# Side-chain changes in a minibinder against FliW

The starting design is an 83-residue helical minibinder that cannot be placed reliably on its target, the flagellar assembly factor FliW from Eubacteriales. All structures and changes in binding described here are computed, not measured.

Target sequence: MKADTMYFGRIEFDKKELIRFEEGLFGFESQKDFLPVPFEGEEDAVLCLQSISDRDISFLIMNPFRLYPAYEPKLGKVDYRKLGTAKEENLSYYVICVLRDTPEESTVNLKCPVVVNTVTRRAVQVILENNTYGFRHSLSEFAGKEA

Starting design: MKKKSIFELIVLVIFAIQIKILKKLQKKFGDKPPEELSELAQMVKELVKKGNFSKEELEKINKAFQKTFKKIKKNFEKLEEEQ

The predicted pose of the binder on its target:
Amino acid sequence: MKADTMYFGRIEFDKKELIRFEEGLFGFESQKDFLPVPFEGEEDAVLCLQSISDRDISFLIMNPFRLYPAYEPKLGKVDYRKLGTAKEENLSYYVICVLRDTPEESTVNLKCPVVVNTVTRRAVQVILENNTYGFRHSLSEFAGKEA
Amino acid sequence: MKKKSIFELIVLVIFAIQIKILKKLQKKFGDKPPEELSELAQMVKELVKKGNFSKEELEKINKAFQKTFKKIKKNFEKLEEEQ
Repeated sequence: MKADTMYFGRIEFDKKELIRFEEGLFGFESQKDFLPVPFEGEEDAVLCLQSISDRDISFLIMNPFRLYPAYEPKLGKVDYRKLGTAKEENLSYYVICVLRDTPEESTVNLKCPVVVNTVTRRAVQVILENNTYGFRHSLSEFAGKEA
Repeated sequence: MKKKSIFELIVLVIFAIQIKILKKLQKKFGDKPPEELSELAQMVKELVKKGNFSKEELEKINKAFQKTFKKIKKNFEKLEEEQ
């Protein structure tokens, strides 16, 4: 399959690479199918999540555990039901990054991770109950604290 | 051997994305990007391959980015005046 993307031009991909959001993302609920596009061979660290139905809708996402090893996203029963599994080993977690003019001032949404079932390739955006996580954590908060 | 920093990698990827945005905007208003944008893109590409940057390299990129952005904004303002 081929799709136009926001940052990578027209790319060819296998349909099996798509991730399905039955409820969409917050603010983009009509967007159901996304293609994950990794950067520079760091497939688990930083990716673009590209809408297949709208070339102008793309999100920068990243592995929150690489950025903040102490991150503890605890899912609820409803979240596991939507994902179709109770097995944590089948789940991958990402957080959306909102870009700023100064890249180190860009923010990540630790409160609302994107969770993917790697077996079914179904995904949801979850609102965590832990109120110590915010919607806009500056990347500079994590400078010098990574492993 | 210096270990790659995930923070530095993320910052460099964001710079690379910002370059892609600038190229897309410039293409709307012309076929040829400013030389400054091409030079900036090459600088960031080399640092992405390296996977880290010094404080001096970060300052150089930020200054080059501001210069390039200013030039593209000036071209955009000219186009609006002609319409």

Each variant is compared with the parent sequence, the best design up to that point. Mutated positions always belong to the binder.

## Lys3 to Arg, Val13 to Ala, Ala16 to His

Lys3 lies in the N-terminal loop, Val13 and Ala16 in helix 1, and none has assignable contacts. With these mutations, predicted affinity is roughly maintained. The variant also lacks a defined position, so the parent sequence stays.

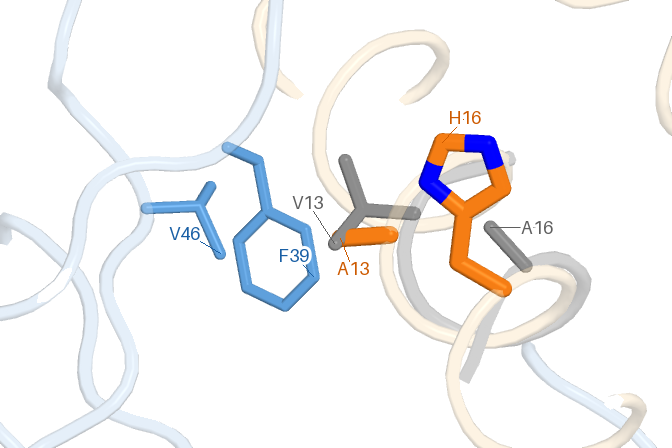
Val13 to Ala and Ala16 to His, with old side chains gray, new ones orange, and FliW's Phe39 and Val46 blue. Only one of the repeated predictions is pictured each time, with dashes for its possible hydrogen bonds; some don't hold up in repeat predictions, and the text doesn't count them.

## Phe7 to Leu, Leu58 to Asp, Asn62 to Pro

Phe7 belongs to helix 1 and the other two to helix 3, all without known partners. Introducing these mutations is predicted to lower binding. No reliable complex emerges to explain why, although proline may disrupt helix 3.

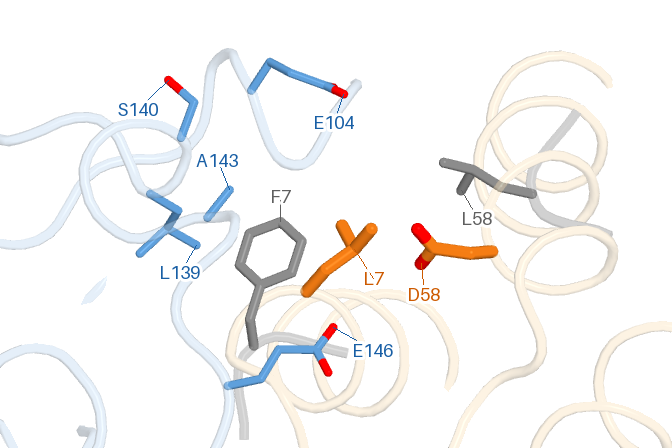
Phe7 to Leu and Leu58 to Asp, with FliW's Glu104, Leu139 and Glu146.

## Val13 to Ala, Lys70 to Tyr

One mutation trims helix 1, and the other exchanges a charge on helix 3 for an aromatic ring. The pair seems to leave predicted affinity about intact. The binder's placement remains uncertain, and neither is kept.

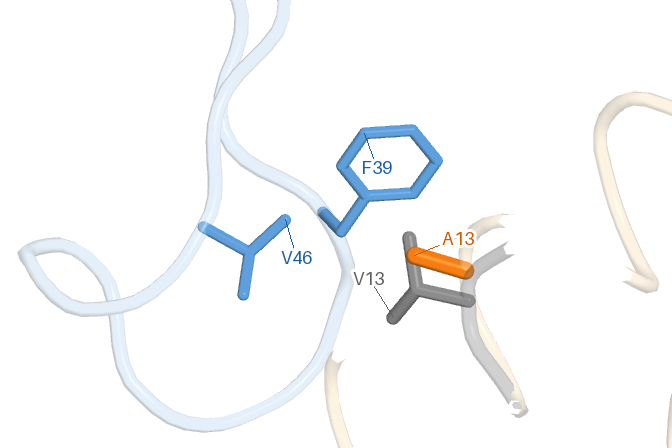
Val13 to Ala, with FliW's Phe39 and Val46.

## Phe7 to Lys, Phe15 to Val, Ile17 to Met

All three original residues are hydrophobic and lie in helix 1. After these mutations, computed affinity is about the same. There is still no dependable interface on which to judge them, and they are dropped.

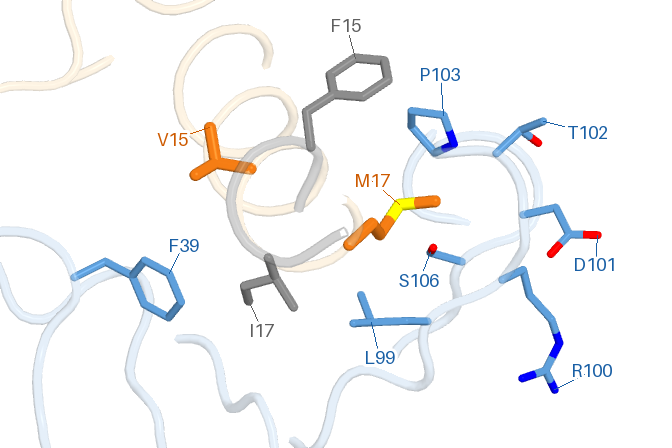
Ile17 to Met and Phe15 to Val, with FliW's Phe39, Leu99 and Asp101.

## Ile6 to Glu, Phe15 to Tyr, Gln18 to Asn

These mutations make helix 1 more polar overall, at positions with no established contacts. The variant's predicted affinity comes out behind the parent's. Without a trustworthy arrangement for either design, contacts cannot explain the decline.

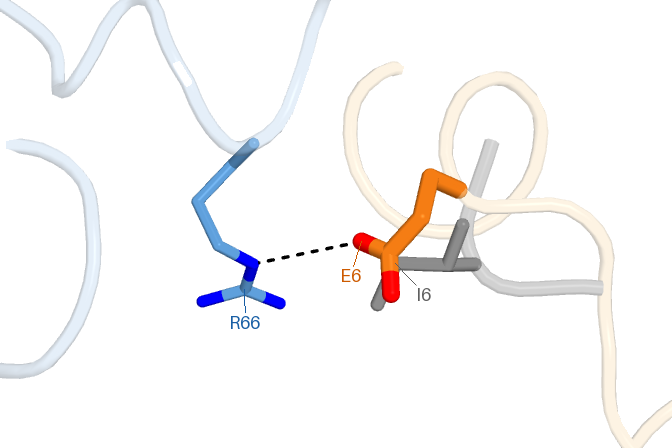
Ile6 to Glu, with the old binder laid onto the new pose beside FliW's Arg66.

## Ile17 to Val, Thr68 to Lys, Lys70 to Tyr

Ile17 in helix 1 loses a methylene group, while Thr68 and Lys70 change in helix 3. None has a defined partner beforehand. The prediction is far better binding, and this variant becomes the parent sequence.

The binder now takes a well-defined position. Val17 rests against FliW's Tyr7 and Phe39, Tyr70 lies against and hydrogen-bonds to FliW's Asp101, and Lys68 makes no lasting contact. Valine may fit the aromatic patch better while tyrosine secures helix 3. No mutation is isolated, though Tyr70 did not suffice earlier alongside Ala13.

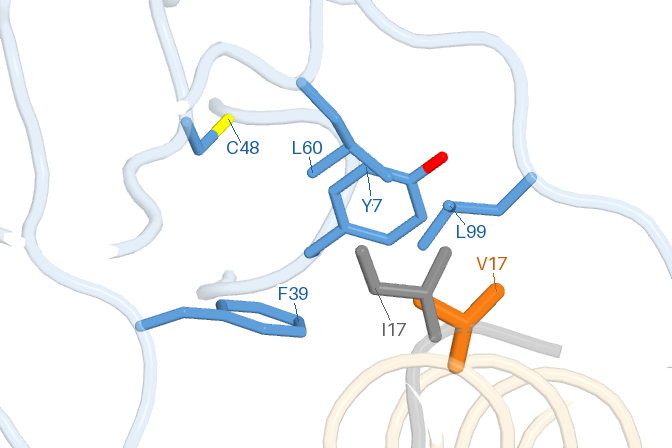
Ile17 to Val, with FliW's Tyr7, Phe39, Leu60 and Leu99.

## Lys4 to Leu, Ile6 to His, Lys20 to Met

In the parent, Lys4 makes a backbone hydrogen bond to FliW's Arg66, and Ile6 touches FliW's Arg66, Leu67 and Glu146. Lys20 lies along FliW's Tyr7 and hydrogen-bonds to its backbone. With these mutations, modelled affinity worsens.

The binder shifts position. Leu4 only grazes FliW, and His6 gives up the target's Arg66 and Leu67 while bonding to its Phe142 backbone. Met20 reaches a hydrophobic patch including FliW's Phe8, Phe39 and Leu99, but cannot donate lysine's hydrogen bond. The new contacts apparently fail to repay those lost.

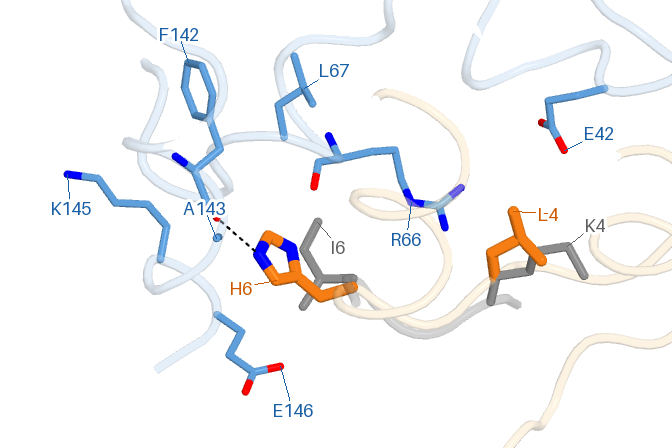
Ile6 to His and Lys4 to Leu, with the old binder laid onto the new pose near FliW's Arg66, Leu67 and Phe142.

## Lys4 to Met, Leu9 to Tyr, Ile14 to Ser

Lys4 holds its backbone bond to FliW's Arg66, and Leu9 brushes FliW's Glu42, Ala45 and Arg66. Ile14 nestles against the target loop at Leu99, Asp101 and Thr102. Introducing these mutations is expected to lower binding sharply. The defined placement disappears, perhaps because small, polar serine cannot fill isoleucine's space, although tyrosine could also crowd the edge.

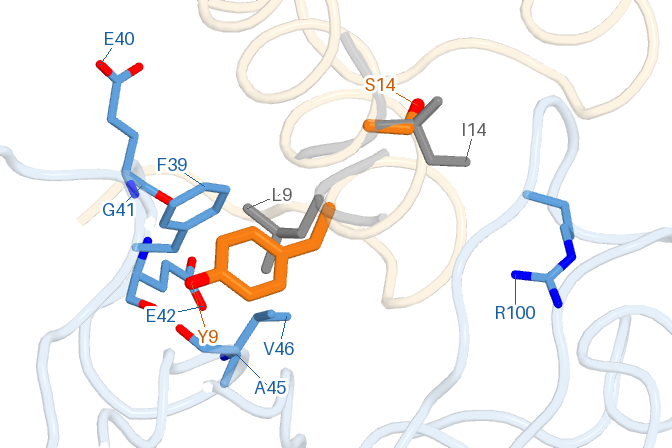
Leu9 to Tyr and Ile14 to Ser, laid onto the earlier design's pose, with FliW's Phe39, Glu42 and Arg100.

## Lys3 to Gly, Ile14 to Gln, Asn62 to Gln

Lys3 sits near the like charge of FliW's Arg66, Ile14 meets the target's Leu99 loop, and Asn62 hydrogen-bonds to FliW's Asp101 backbone. The combination seems to diminish predicted affinity greatly, leaving no reliable complex. Any relief of repulsion is probably outweighed by making position 14 polar or lengthening the hydrogen-bonding side chain at 62.

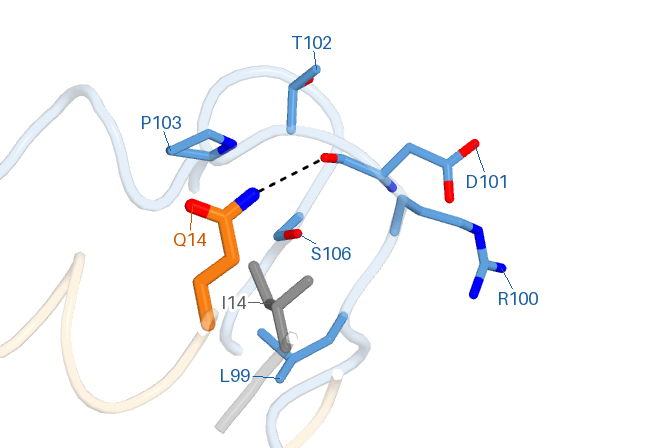
Ile14 to Gln, with FliW's Leu99, Asp101 and Thr102.

## Ile14 to Thr, Tyr70 to Pro

Ile14 and Tyr70 both touch FliW's Asp101, from different helices. After these mutations, computed affinity is far lower and the binder's position becomes uncertain. Threonine keeps the branching but offers less nonpolar surface, while proline removes the hydrogen bond and may distort helix 3. Either could be responsible.

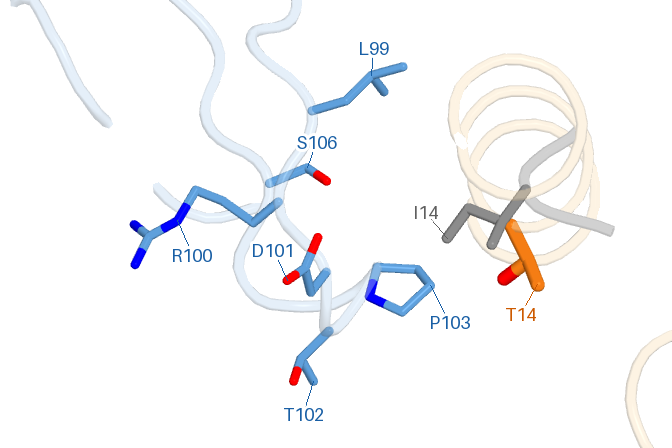
Ile14 to Thr, with FliW's Leu99, Asp101 and Thr102.

## Val13 to Ala, Val17 to Ile

Val13 contacts FliW's Phe39, Val46, Leu60 and Leu99, and Val17 contacts its Tyr7 and Phe39. This variant's predicted affinity comes out far behind the parent's.

Ala13 retains only FliW's Phe39, while Ile17 adds its Leu99. The binder's Asn62 gains FliW's Pro103, but Ile6, Phe7 and Ile10 lose the target's Leu67, Leu139 and Pro103, respectively. The bulkier Ile17 may nudge helix 1 out of place, though the trimming at 13 could contribute.

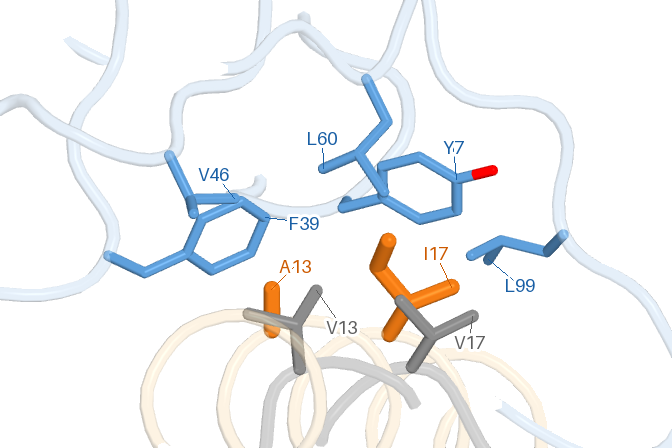
Val13 to Ala and Val17 to Ile, with FliW's Tyr7, Phe39, Val46 and Leu99.

## Lys3 to Gln, Gln66 to Pro

Lys3 neighbours FliW's Arg66, while the binder's Gln66 leans on FliW's Asp101 and hydrogen-bonds to its backbone. The computed verdict is far worse, with no dependable placement. Proline is the likelier cause, since it both removes that bond and interrupts the backbone hydrogen bonding of helix 3.

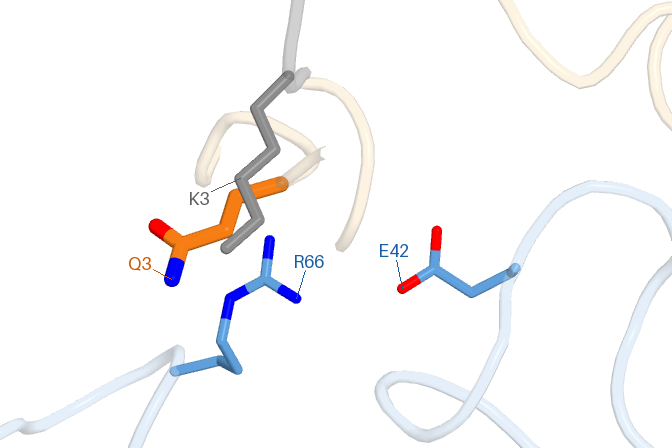
Lys3 to Gln, with FliW's Glu42 and Arg66.

## Ile6 to Gln, Phe7 to Pro, Ile14 to Val

Ile6 and Phe7 share FliW's Leu67 and Glu146, and Phe7 also covers its Leu139, Phe142 and Ala143. Ile14 adjoins the target's Leu99 loop. Predicted affinity worsens greatly, and the interface is no longer defined. Removing so much hydrophobic surface probably loosens helix 1, so the result says little about the mild change to valine alone.

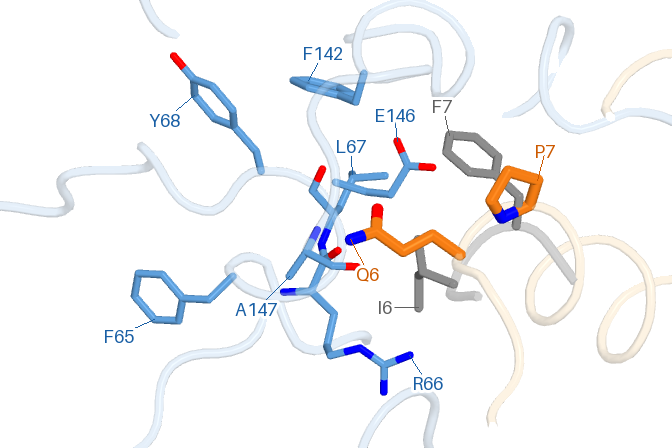
Ile6 to Gln and Phe7 to Pro, laid onto the earlier design's pose, with FliW's Arg66, Leu67 and Phe142.

## Phe7 to Val, Ile10 to Thr, Gln18 to Glu

Phe7 covers the patch around FliW's Leu139, Ile10 touches its Met62, Pro103 and Leu139, and Gln18 hydrogen-bonds to its Asp101. Introducing these mutations is predicted to lower binding severely. The binder cannot be placed with certainty. Smaller side chains plausibly leave the hydrophobic patch underfilled, and glutamate would face an aspartate of like charge.

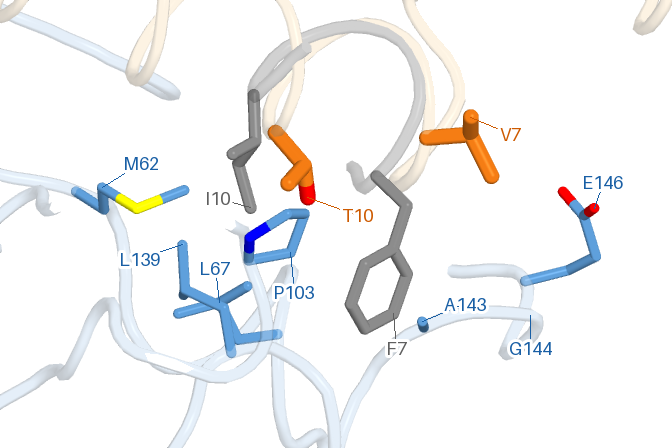
Phe7 to Val and Ile10 to Thr, with FliW's Met62, Leu67, Pro103 and Leu139.

## Leu9 to Phe, Lys20 to Val

Leu9 makes only glancing contact near FliW's Glu42, whereas Lys20 lies along and bonds to FliW's Tyr7. The pair seems to diminish modelled affinity greatly, and the binder loses its settled position. Valine lacks lysine's reach and amino group, and an aromatic ring at 9 may again be too bulky.

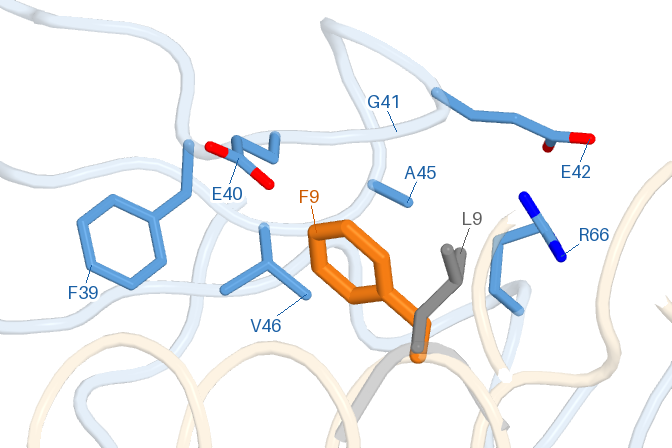
Leu9 to Phe, laid onto the earlier design's pose, with FliW's Glu42, Ala45 and Arg66.

## Lys3 to Ser, Ala16 to Ser

Lys3 lies close to FliW's Arg66, and Ala16 rests on its Phe39. After these mutations, predicted affinity is about the same, so the parent stays.

Ser3 has no persistent partner, Ser16 only skims FliW's Phe39, and the binder's Glu59 approaches the like-charged Glu104 of FliW. Small gains and losses may cancel, but Lys3 appears dispensable.

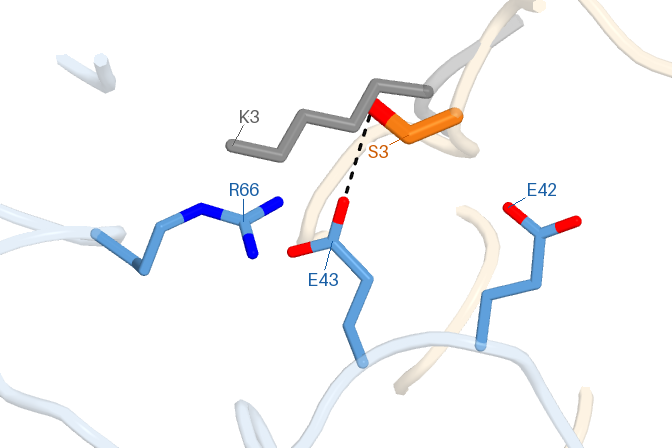
Lys3 to Ser, with FliW's Glu42, Glu43 and Arg66.

## Val13 to Ala, Ala16 to His

Val13 sits among FliW's Phe39, Val46, Leu60 and Leu99, while Ala16 touches only that Phe39. The variant's predicted affinity comes out ahead, and it becomes the parent sequence.

Ala13 again keeps only FliW's Phe39. His16 lies against the target's Phe39 and Glu40 and hydrogen-bonds to the Glu40 backbone. The binder's Ile14 gains FliW's Arg100, although its Glu59 nears the target's Glu104.

Histidine offers both a flat ring and a hydrogen-bond donor, which probably suits this partly polar edge, but its effect is not separated from alanine's. The result casts more suspicion on Ile17 in the earlier pairing with Ala13. Both present mutations also appeared in the first variant without benefit, suggesting that they help only once the binder is seated.

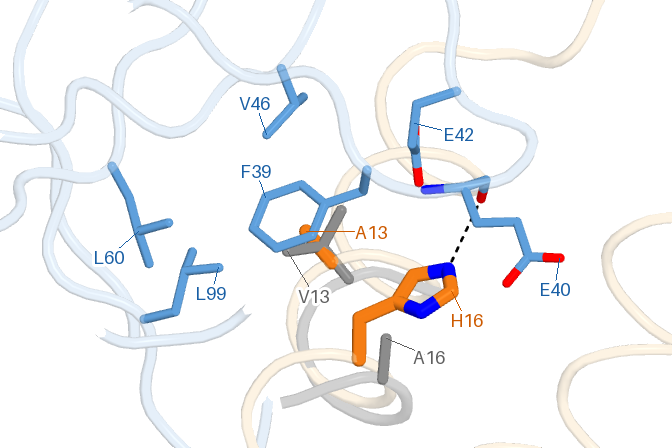
Val13 to Ala and Ala16 to His, with FliW's Phe39, Glu40, Val46 and Leu60.

## The resulting design and what FliW favors

The best design overall carries Val13 to Ala, Ala16 to His, Ile17 to Val, Thr68 to Lys and Lys70 to Tyr. It has a well-defined modelled interface and is predicted to bind far better than the start.

Final design: MKKKSIFELIVLAIFHVQIKILKKLQKKFGDKPPEELSELAQMVKELVKKGNFSKEELEKINKAFQKKFYKIKKNFEKLEEEQ

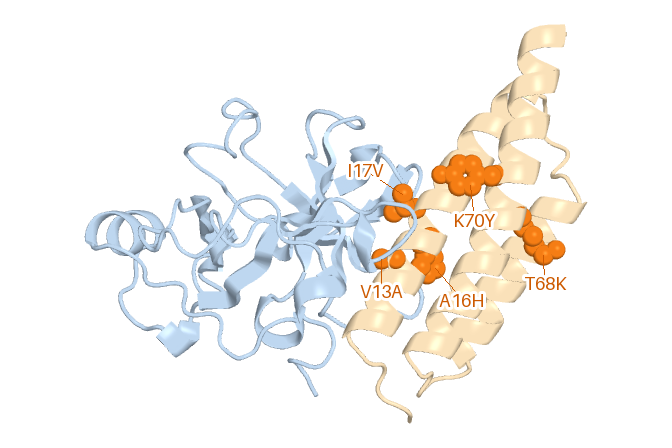
The whole final complex, with FliW pale blue, the binder pale orange, and side chains that differ from the start as orange spheres.

The predictions favor a hydrophobic face on helix 1. The binder's Ile6, Phe7 and Ile10 together cover FliW's Met62, Leu67, Pro103, Leu139 and Phe142, and Ile14 meets the target loop from Leu99 to Thr102. Near FliW's Phe39, compact residues at 13 and 17 combined with histidine at 16 fare best.

Around this face, the predictions favor hydrogen-bond donors. The binder's Gln18 and Tyr70 bond to FliW's Asp101, and Asn62 and Gln66 to that residue's backbone. Lys24 reaches the backbone of FliW's Met6, while Lys20 lies along its Tyr7.

Because mutations always came in groups, the warnings are inferences. The predictions disfavor smaller or polar residues at binder positions 6, 7, 10 and 14, aromatic rings at 9, isoleucine at 17, loss of lysine at 20, an acid facing FliW's Asp101, and proline in either contacting helix.